# Changing a minibinder against a peptidase A2 domain-containing protein

The target was a peptidase A2 domain-containing protein from Chloroflexota.

Target sequence: MSVTFAYDATYPGPALPVLEFIIAATDAEQAQTVVGLVDSGADGTLIPAAILHAIGARKIDEAWARTVSGERYPVSIFVVTLTIGDYTLPDVELLANDRTDEIIVGRDVLNQLIVTLNGPAALLEVSA

Starting binder: RKFESFYELMRVVFKAMGKNSVISNEMYRELKSRFEERDGELTAEEIEEIFRKHGYDDEEVFERIREAMQ

Structure prediction before any mutation:
Amino acid sequence: MSVTFAYDATYPGPALPVLEFIIAATDAEQAQTVVGLVDSGADGTLIPAAILHAIGARKIDEAWARTVSGERYPVSIFVVTLTIGDYTLPDVELLANDRTDEIIVGRDVLNQLIVTLNGPAALLEVSA
Amino acid sequence: RKFESFYELMRVVFKAMGKNSVISNEMYRELKSRFEERDGELTAEEIEEIFRKHGYDDEEVFERIREAMQ
């Protein structure tokens, strides 16, 4: 079964392919419904740290990231459960976004799904 | 094996499953229900039963799950 999401036409440029998902700590007691940019150019999924803290997600590791200028900075890795339509990704390790409020869905998630971008219809279709 | 939390079970099982760990919402609910029914005490055979019931029948994954649950 597939689920369909409308692009975000409120963006001042070309409409954005976005998807709605539920993000929760793995025990699923505290959850939020969020909307993220579908970005096949991104290696990893980024969730604002405030959201990860609000849902009580477990921090499991730290890593180093680099800016364009080469400066290293620490990033925190959290474990969450994601629900997208009829599908659950029960064990997602993702990066906390301390730098912006953007929610980016990257290839760590997208490569587990069948994702169809229908530009003329401004619709995203997701199945697995 | 006795798991202290559903979180621990999910980490062990789905890290063994690898990159393609997407499951149906029904399967997720059944895993959680079985964990609660068993008070966290599950065997690899019970996990494999749920996987097969929901169409996930990959012997390499089951071998990794069995190893992880030792």
């Amino acid at each position: 079964m597939s689920v369909t999401f409308a692009y975000d036409a409120t963006y001042p440029g070309p409409a954005l392919p976005v998807l709605e998902f539920i993000i929760a700590a793995t025990d699923a007691e505290q959850a939020q419904t969020v909307v993220g940019l579908v970005d096949s150019g991104a290696d990893g999924t980024l969730i604002p740290a405030a959201i990860l803290h609000a849902i009580g997600a477990r921090k499991i590791d730290e890593a180093w990231a680099r800016t364009v200028s080469g400066e290293r900075y620490p990033v925190s890795i959290f474990v969450v459960t994601l629900t997208i339509g009829d599908y659950t990704l029960p064990d997602v390790e993702l990066l906390a976004n301390d730098r912006t409020d953007e929610i980016i869905v990257g290839r760590d998630v997208l490569n587990q799904l069948i994702v169809t971008l229908n530009g003329p219809a401004a619709l995203l279709e997701v199945s697995a | 094996r006795k798991f202290e939390s559903f979180y621990e079970l999910m980490r062990v099982v789905f890290k063994a499953m690898g990159k393609n760990s997407v499951i149906s919402n029904e399967m997720y609910r059944e895993l959680k229900s079985r964990f609660e029914e068993r008070d966290g005490e599950l065997t690899a055979e019970e996990i494999e039963e749920i996987f097969r019931k929901h169409g996930y029948d990959d012997e390499e994954v089951f071998e990794r799950i069995r190893e992880a649950m030792q």

All structures and outcomes here were computed predictions, not measurements.

## N20G+S21G

The first variant put two glycines in the binder's loop. N20 had only grazed target N111 and Q112, while the backbone of S21 had hydrogen-bonded to target Q112.

The predicted verdict was strongly detrimental, so the starting design remained the baseline. The variant could not be placed reliably on the target, leaving its contacts unknown. Glycine frees the backbone, and two in a row may have made the loop costlier to hold in place.

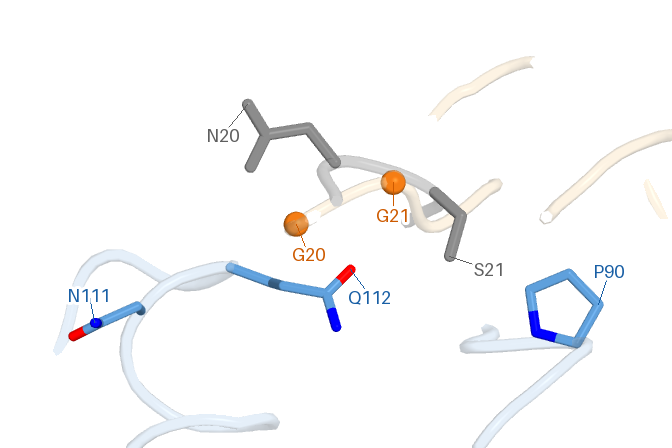
Binder changes N20G+S21G laid onto the baseline pose near target P90, N111 and Q112, with old side chains gray, new ones orange and target residues blue. In every panel, a dashed line is a polar contact in that particular model; a bond that most other predictions lack is treated as absent in the text.

## N20G+I23M

The change at the peripheral binder residue N20 was paired with one further along the loop. There, I23 had made a backbone-to-backbone hydrogen bond with target T88 and rested against T88 and P90.

This binder was predicted to bind far more weakly than the baseline, and no dependable pose emerged. Methionine is more flexible than the branched isoleucine, so both changes may have loosened the loop, but neither could be blamed alone.

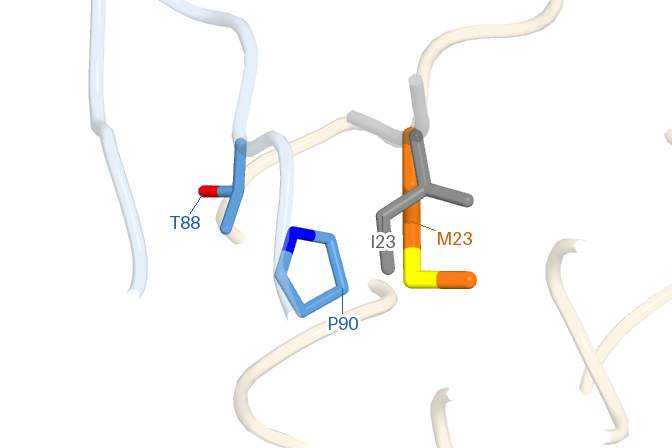
Binder change I23M beside target T88 and P90.

## F6E+I23M

In the binder's first helix, F6, which had brushed target T26 and D27, became glutamate. Methionine again replaced binder I23 over target T88 and P90.

The predicted affinity came out far behind the baseline's, with the binding geometry unresolved. Trading an aromatic ring for a negative charge could have disturbed the binder's own packing or repelled target D27.

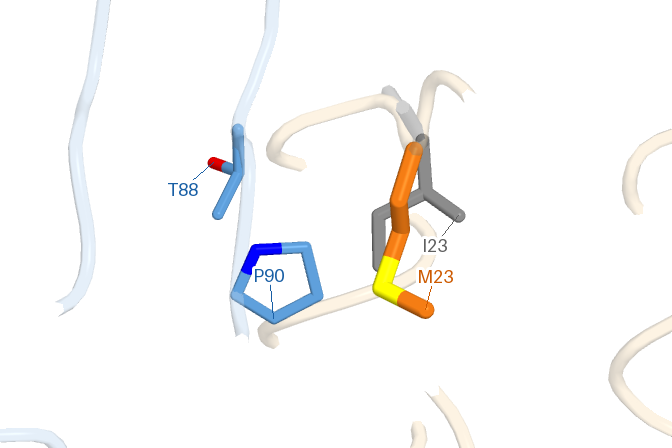
Binder change I23M laid onto the baseline pose at target T88 and P90.

## S21G+I23M

Both changes fell on binder loop residues whose backbones had hydrogen-bonded to the target, S21 to Q112 and I23 to T88.

Modelled affinity was greatly reduced, and no trustworthy complex was found. Backbone bonds can survive a change of side chain, but only if the loop keeps its shape, which it may not have done here. I23M had now lost in three pairings without being tested alone.

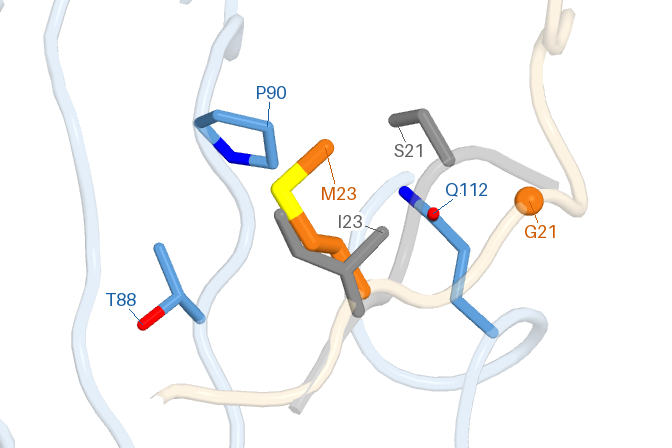
Binder changes S21G+I23M overlaid on the baseline pose with target T88, P90 and Q112.

## V22M+Y28F

Binder V22, in the loop, had nestled against target Y87, L89 and Q112. Binder Y28, in the second helix, had lain on target T81, T88 and P90 and hydrogen-bonded to the backbone of T26. They became methionine and phenylalanine.

The computed bond with the target was much weaker than in the baseline, and the pose was uncertain. Phenylalanine lacks tyrosine's hydrogen-bonding hydroxyl, and methionine may have been too long for valine's niche.

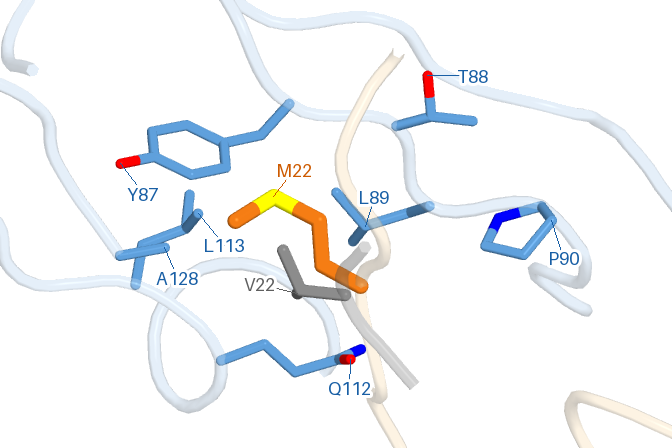
Binder change V22M laid onto the baseline pose among target Y87, T88, L89, P90, Q112, L113 and A128.

## K15Y+Y28I

Tyrosine replaced binder K15, which had formed a salt bridge from the first helix to target E93. Isoleucine replaced binder Y28 over target T81, T88 and P90.

The variant was predicted to engage the target far less strongly than the baseline did. It had no reliable placement to inspect, but the loss of a positive charge, a broad ring or both offered a plausible explanation.

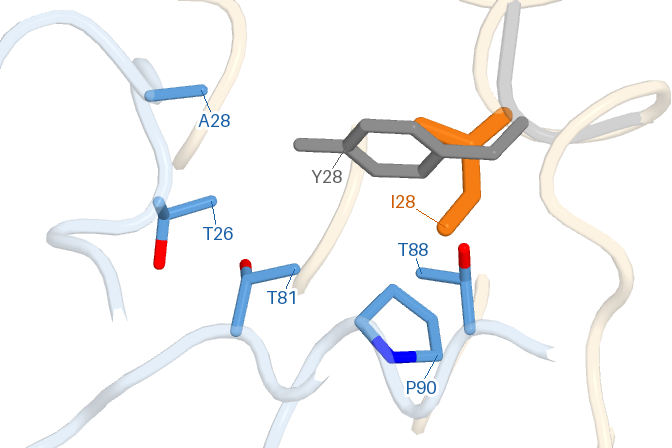
Binder change Y28I overlaid on the baseline pose near target T26, A28, T81, T88 and P90.

## R11Y+I23L

Binder R11, in the first helix, had leaned on target V79 and formed salt bridges with D91 and E93. It became tyrosine, while binder I23, against target T88 and P90, became leucine.

The prediction judged this pair highly detrimental and gave no credible pose. Neutral tyrosine cannot form salt bridges, which made R11Y a reasonable suspect, though its effect was not isolated.

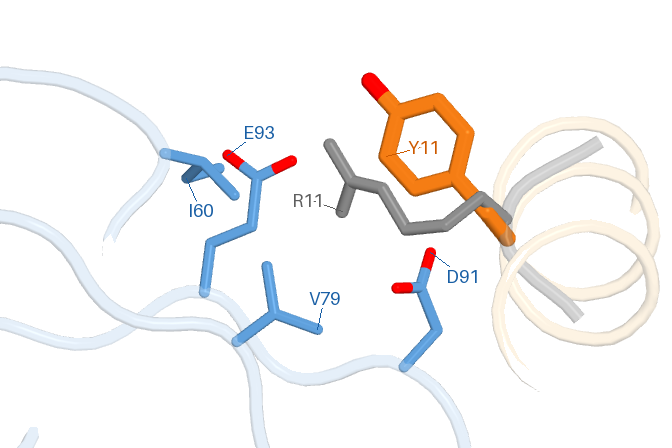
Binder change R11Y laid onto the baseline pose by target I60, V79, D91 and E93.

## Y7Q+S24H

Binder Y7, in the first helix, had pressed against target T26, R58 and V79, with its backbone hydrogen-bonded to D27. Binder S24, in the loop, had skimmed target D86 and Y87. They became glutamine and histidine.

This binder was expected to bind much more weakly than the baseline, and its position on the target was unsettled. Glutamine may have been too narrow and polar to replace the ring's packing. Histidine's part was unknown.

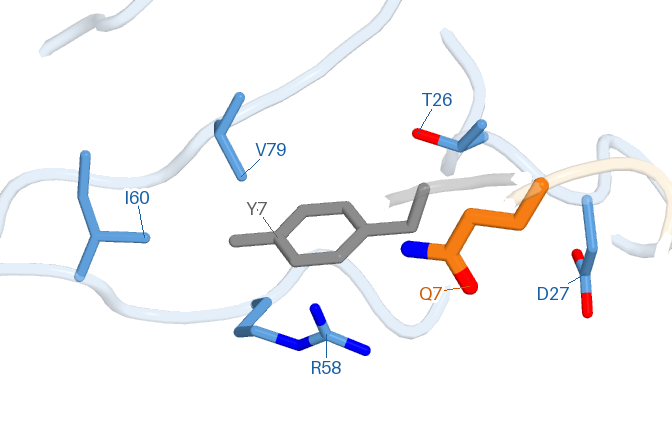
Binder change Y7Q near target T26, D27, R58, I60 and V79.

## F6L+R11Y

Leucine replaced binder F6 at the fringe of target T26 and D27. Tyrosine again replaced binder R11, the salt-bridge partner of target D91 and E93.

Set against the baseline, the computed affinity fell far behind, without a dependable pose. A second loss involving R11Y was consistent with the acidic patch favoring a positive charge, although again another change came with it.

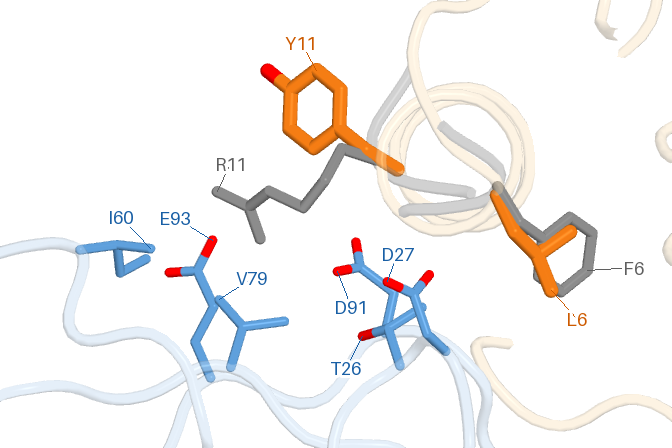
Binder changes F6L+R11Y overlaid on the baseline pose with target T26, D27, I60, V79, D91 and E93.

## Y7W+R11K

Binder Y7, which had touched target T26, R58 and V79, became tryptophan. Binder R11, which had paired with target D91 and E93, became lysine.

Predicted affinity dropped sharply, and the new contacts could not be established. Keeping an aromatic ring and a positive charge was not enough. Tryptophan may have been too bulky, or lysine less able than arginine's forked head to engage two carboxylates.

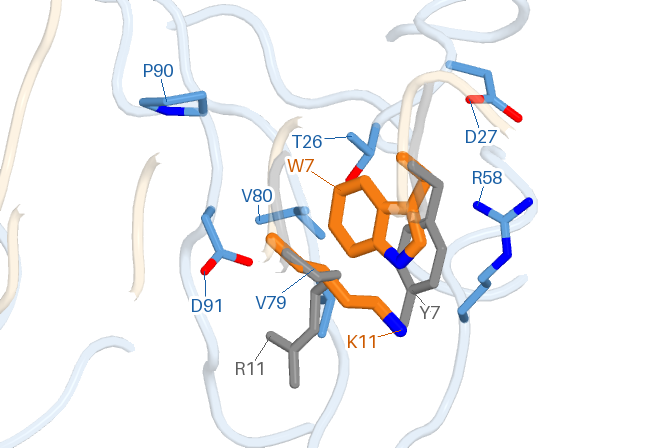
Binder changes Y7W+R11K laid onto the baseline pose among target T26, D27, R58, V79, V80, P90 and D91.

## V22H+Y28S

Histidine replaced binder V22 beside target Y87, L89 and Q112, and serine replaced binder Y28 over target T81, T88 and P90.

The modelled association was far weaker than the baseline's, with no convincing arrangement of the two chains. A larger polar group at one packing site and a tiny side chain at the other probably made both a poorer fit.

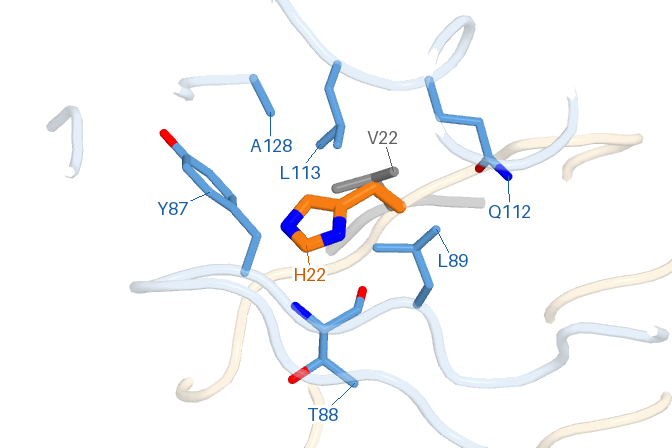
Binder change V22H overlaid on the baseline pose at target Y87, T88, L89, Q112, L113 and A128.

## Y7N+Y28L

Two binder tyrosines changed together. Y7, against target T26, R58 and V79, became asparagine, and Y28, against target T81, T88 and P90, became leucine.

In the prediction, the variant engaged the target much less strongly than the baseline and found no reliable pose. Every replacement of either tyrosine so far had accompanied a loss, suggesting that their size and shape suited these surfaces.

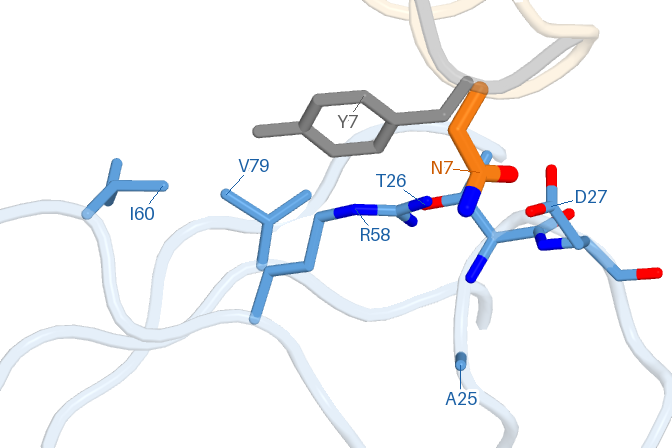
Binder change Y7N laid onto the baseline pose near target A25, T26, D27, R58, I60 and V79.

## F14R+I23L

Binder F14, in the first helix, had rested on target P90 and became arginine. Binder I23, touching target T88 and P90, became leucine.

The predicted verdict was strongly beneficial, and F14R+I23L became the baseline. Binder R14 lay against target D91 and formed salt bridges with D91 and E93. Binder L23 kept the backbone bond to target T88 and the contact with P90, which binder M10 now also touched. Binder R11 lost its contact with target V79, and binder K15 its bridge to target E93.

A second arginine at the acidic patch was the likeliest reason, although leucine's share was not isolated. The same I23L had lost when paired with the removal of an arginine there.

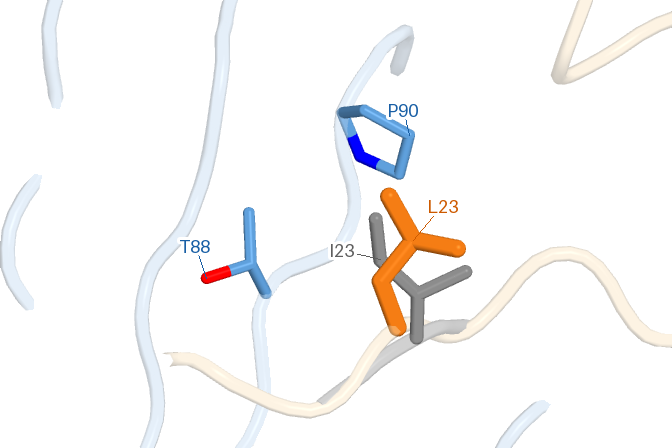
Binder change I23L beside target T88 and P90.

## F6A+L23V

In the new baseline, binder F6 lay against target T26, with its backbone hydrogen-bonded to D27. It became alanine, while binder L23, on target P90, became valine.

This binder was predicted to bind about as strongly as the baseline, and the changes were not kept. Binder A6 only grazed the target, and V23 retained the backbone bond while packing against target T88 instead of P90. Binder Y7 lost its contacts with target T26 and D27, but binder K32 gained a hydrogen bond to the T26 backbone. Gains and losses may have cancelled.

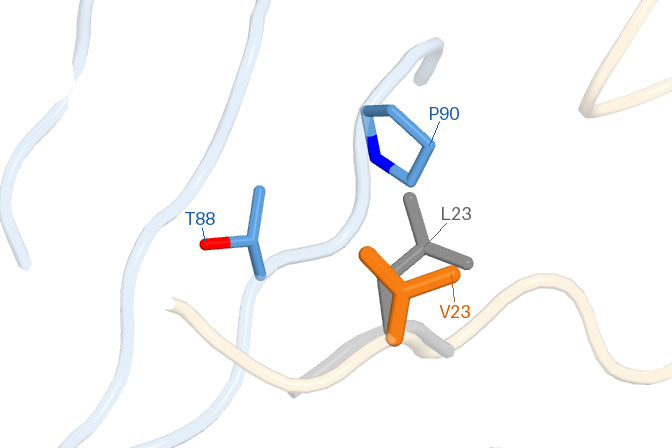
Binder change L23V beside target T88 and P90.

## L23M+S24P

Binder L23, backbone-bonded to target T88 and resting on P90, became methionine. Its neighbor S24, in slight contact with target D86, became proline.

The predicted affinity came out far ahead, and both changes joined F14R in the baseline. Binder M23 made the same contacts as leucine, and P24 merely brushed target D86 and Y87. The new interactions lay elsewhere. Binder R14 hydrogen-bonded to the backbone of target D91, while binder V22 reached target A128 and exchanged its packing against Q112 for a hydrogen bond from its own backbone.

Proline restricts the backbone and may have held the loop in a shape suited to binding, though it was not tested alone. Methionine, present in three earlier losses, was evidently acceptable in this setting.

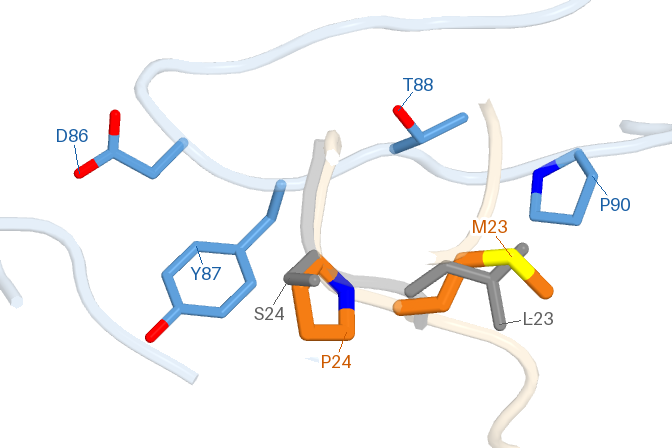
Binder changes L23M+S24P near target D86, Y87, T88 and P90.

## R14L+K19A

Leucine replaced binder R14, which had bridged to target D91 and E93 and bonded to the D91 backbone. Alanine replaced binder K19, a loop residue just within reach of target Q112.

Computed affinity was greatly reduced, and the baseline stood. Binder L14 touched target P90 and D91 but could not pair with a charge. Binder R11 also lost hold of target D91, and binder V22 lost its bond to target Q112. Nonpolar packing apparently did not make up for the polar network.

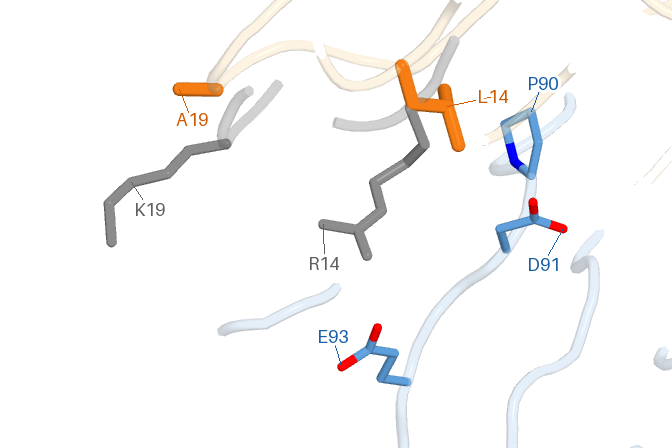
Binder changes R14L+K19A, shown with target P90, D91 and E93.

## Y7I+M10K

In the binder's first helix, isoleucine replaced Y7, which had spanned target T26, R58 and V79. Lysine replaced M10, which had sat on target P90.

The predicted bond with the target was far weaker than in the baseline. Binder I7 reached only target T26. Binder K10 touched target T26 and P90 and hydrogen-bonded to T26, T81 and the P90 backbone. Meanwhile, binder R14 lost its bond to the target D91 backbone, and binder M23 came off target P90. The new hydrogen bonds may not have repaid the lost packing and the cost of partly burying a charge.

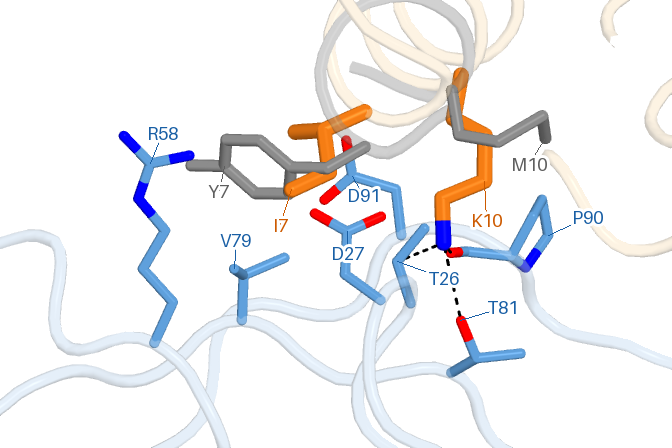
Binder changes Y7I+M10K among target T26, D27, R58, V79, T81, P90 and D91.

## R14G+M23V

Glycine replaced binder R14, the partner of target D91 and E93, and valine replaced binder M23 on target P90.

The variant was predicted to engage the target less strongly than the baseline did and was not kept. Binder G14 scarcely reached target D91. Binder V23 kept the backbone bond and lay against target T88, while binder R11 regained target V79. The missing salt bridges were the likely cause, since valine had been tolerated earlier. The loss was milder than with R14L+K19A, perhaps because binder R11 kept its bridge to target D91.

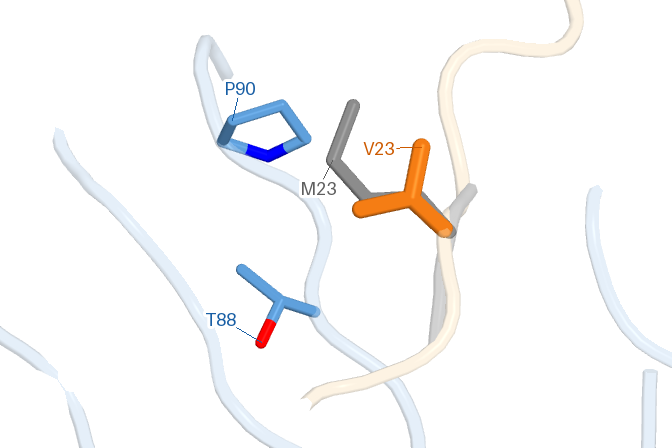
Binder change M23V beside target T88 and P90.

## The final design and what the target favored

The best design came from the L23M+S24P variant. It differed from the start by F14R+I23M+S24P and was predicted to bind far more strongly, with a confidently modelled interface.

Final binder: RKFESFYELMRVVRKAMGKNSVMPNEMYRELKSRFEERDGELTAEEIEEIFRKHGYDDEEVFERIREAMQ

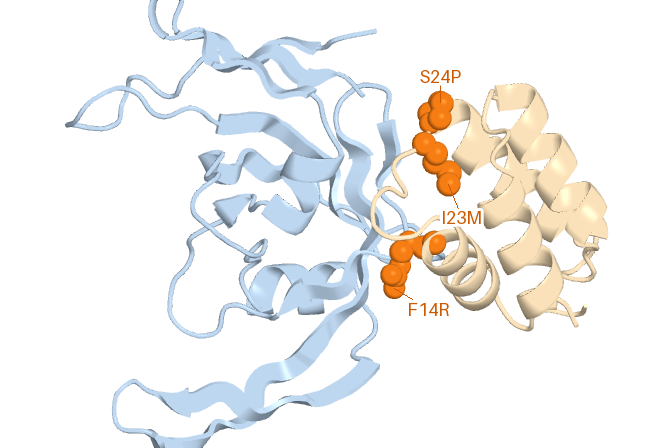
The final complex, with the target pale blue, the binder pale orange and the side chains that differ from the start as orange spheres.

The predictions favored arginines at binder positions 11 and 14, facing target D91 and E93. They also favored tyrosine at binder position 7, against target T26, R58 and V79, and at position 28, against target T81, T88 and P90. Nonpolar side chains at binder positions 10 and 23, both methionine in the best design, completed the packing around target P90.

In the binder's loop, the favored arrangement had a compact V22 against target Y87, L89 and A128, proline at position 24, and backbone hydrogen bonds from positions 21 and 22 to target Q112 and from 23 to target T88. Binder N25 hydrogen-bonded along the target backbone from G85 to T88, although its importance was never tested.

Because changes always came in pairs, advice on single positions remained an inference. With that caution, the predictions argued against putting glycine in the binder's loop, replacing Y7 or Y28, enlarging V22, placing lysine at position 10, or removing either arginine from the target's acidic patch.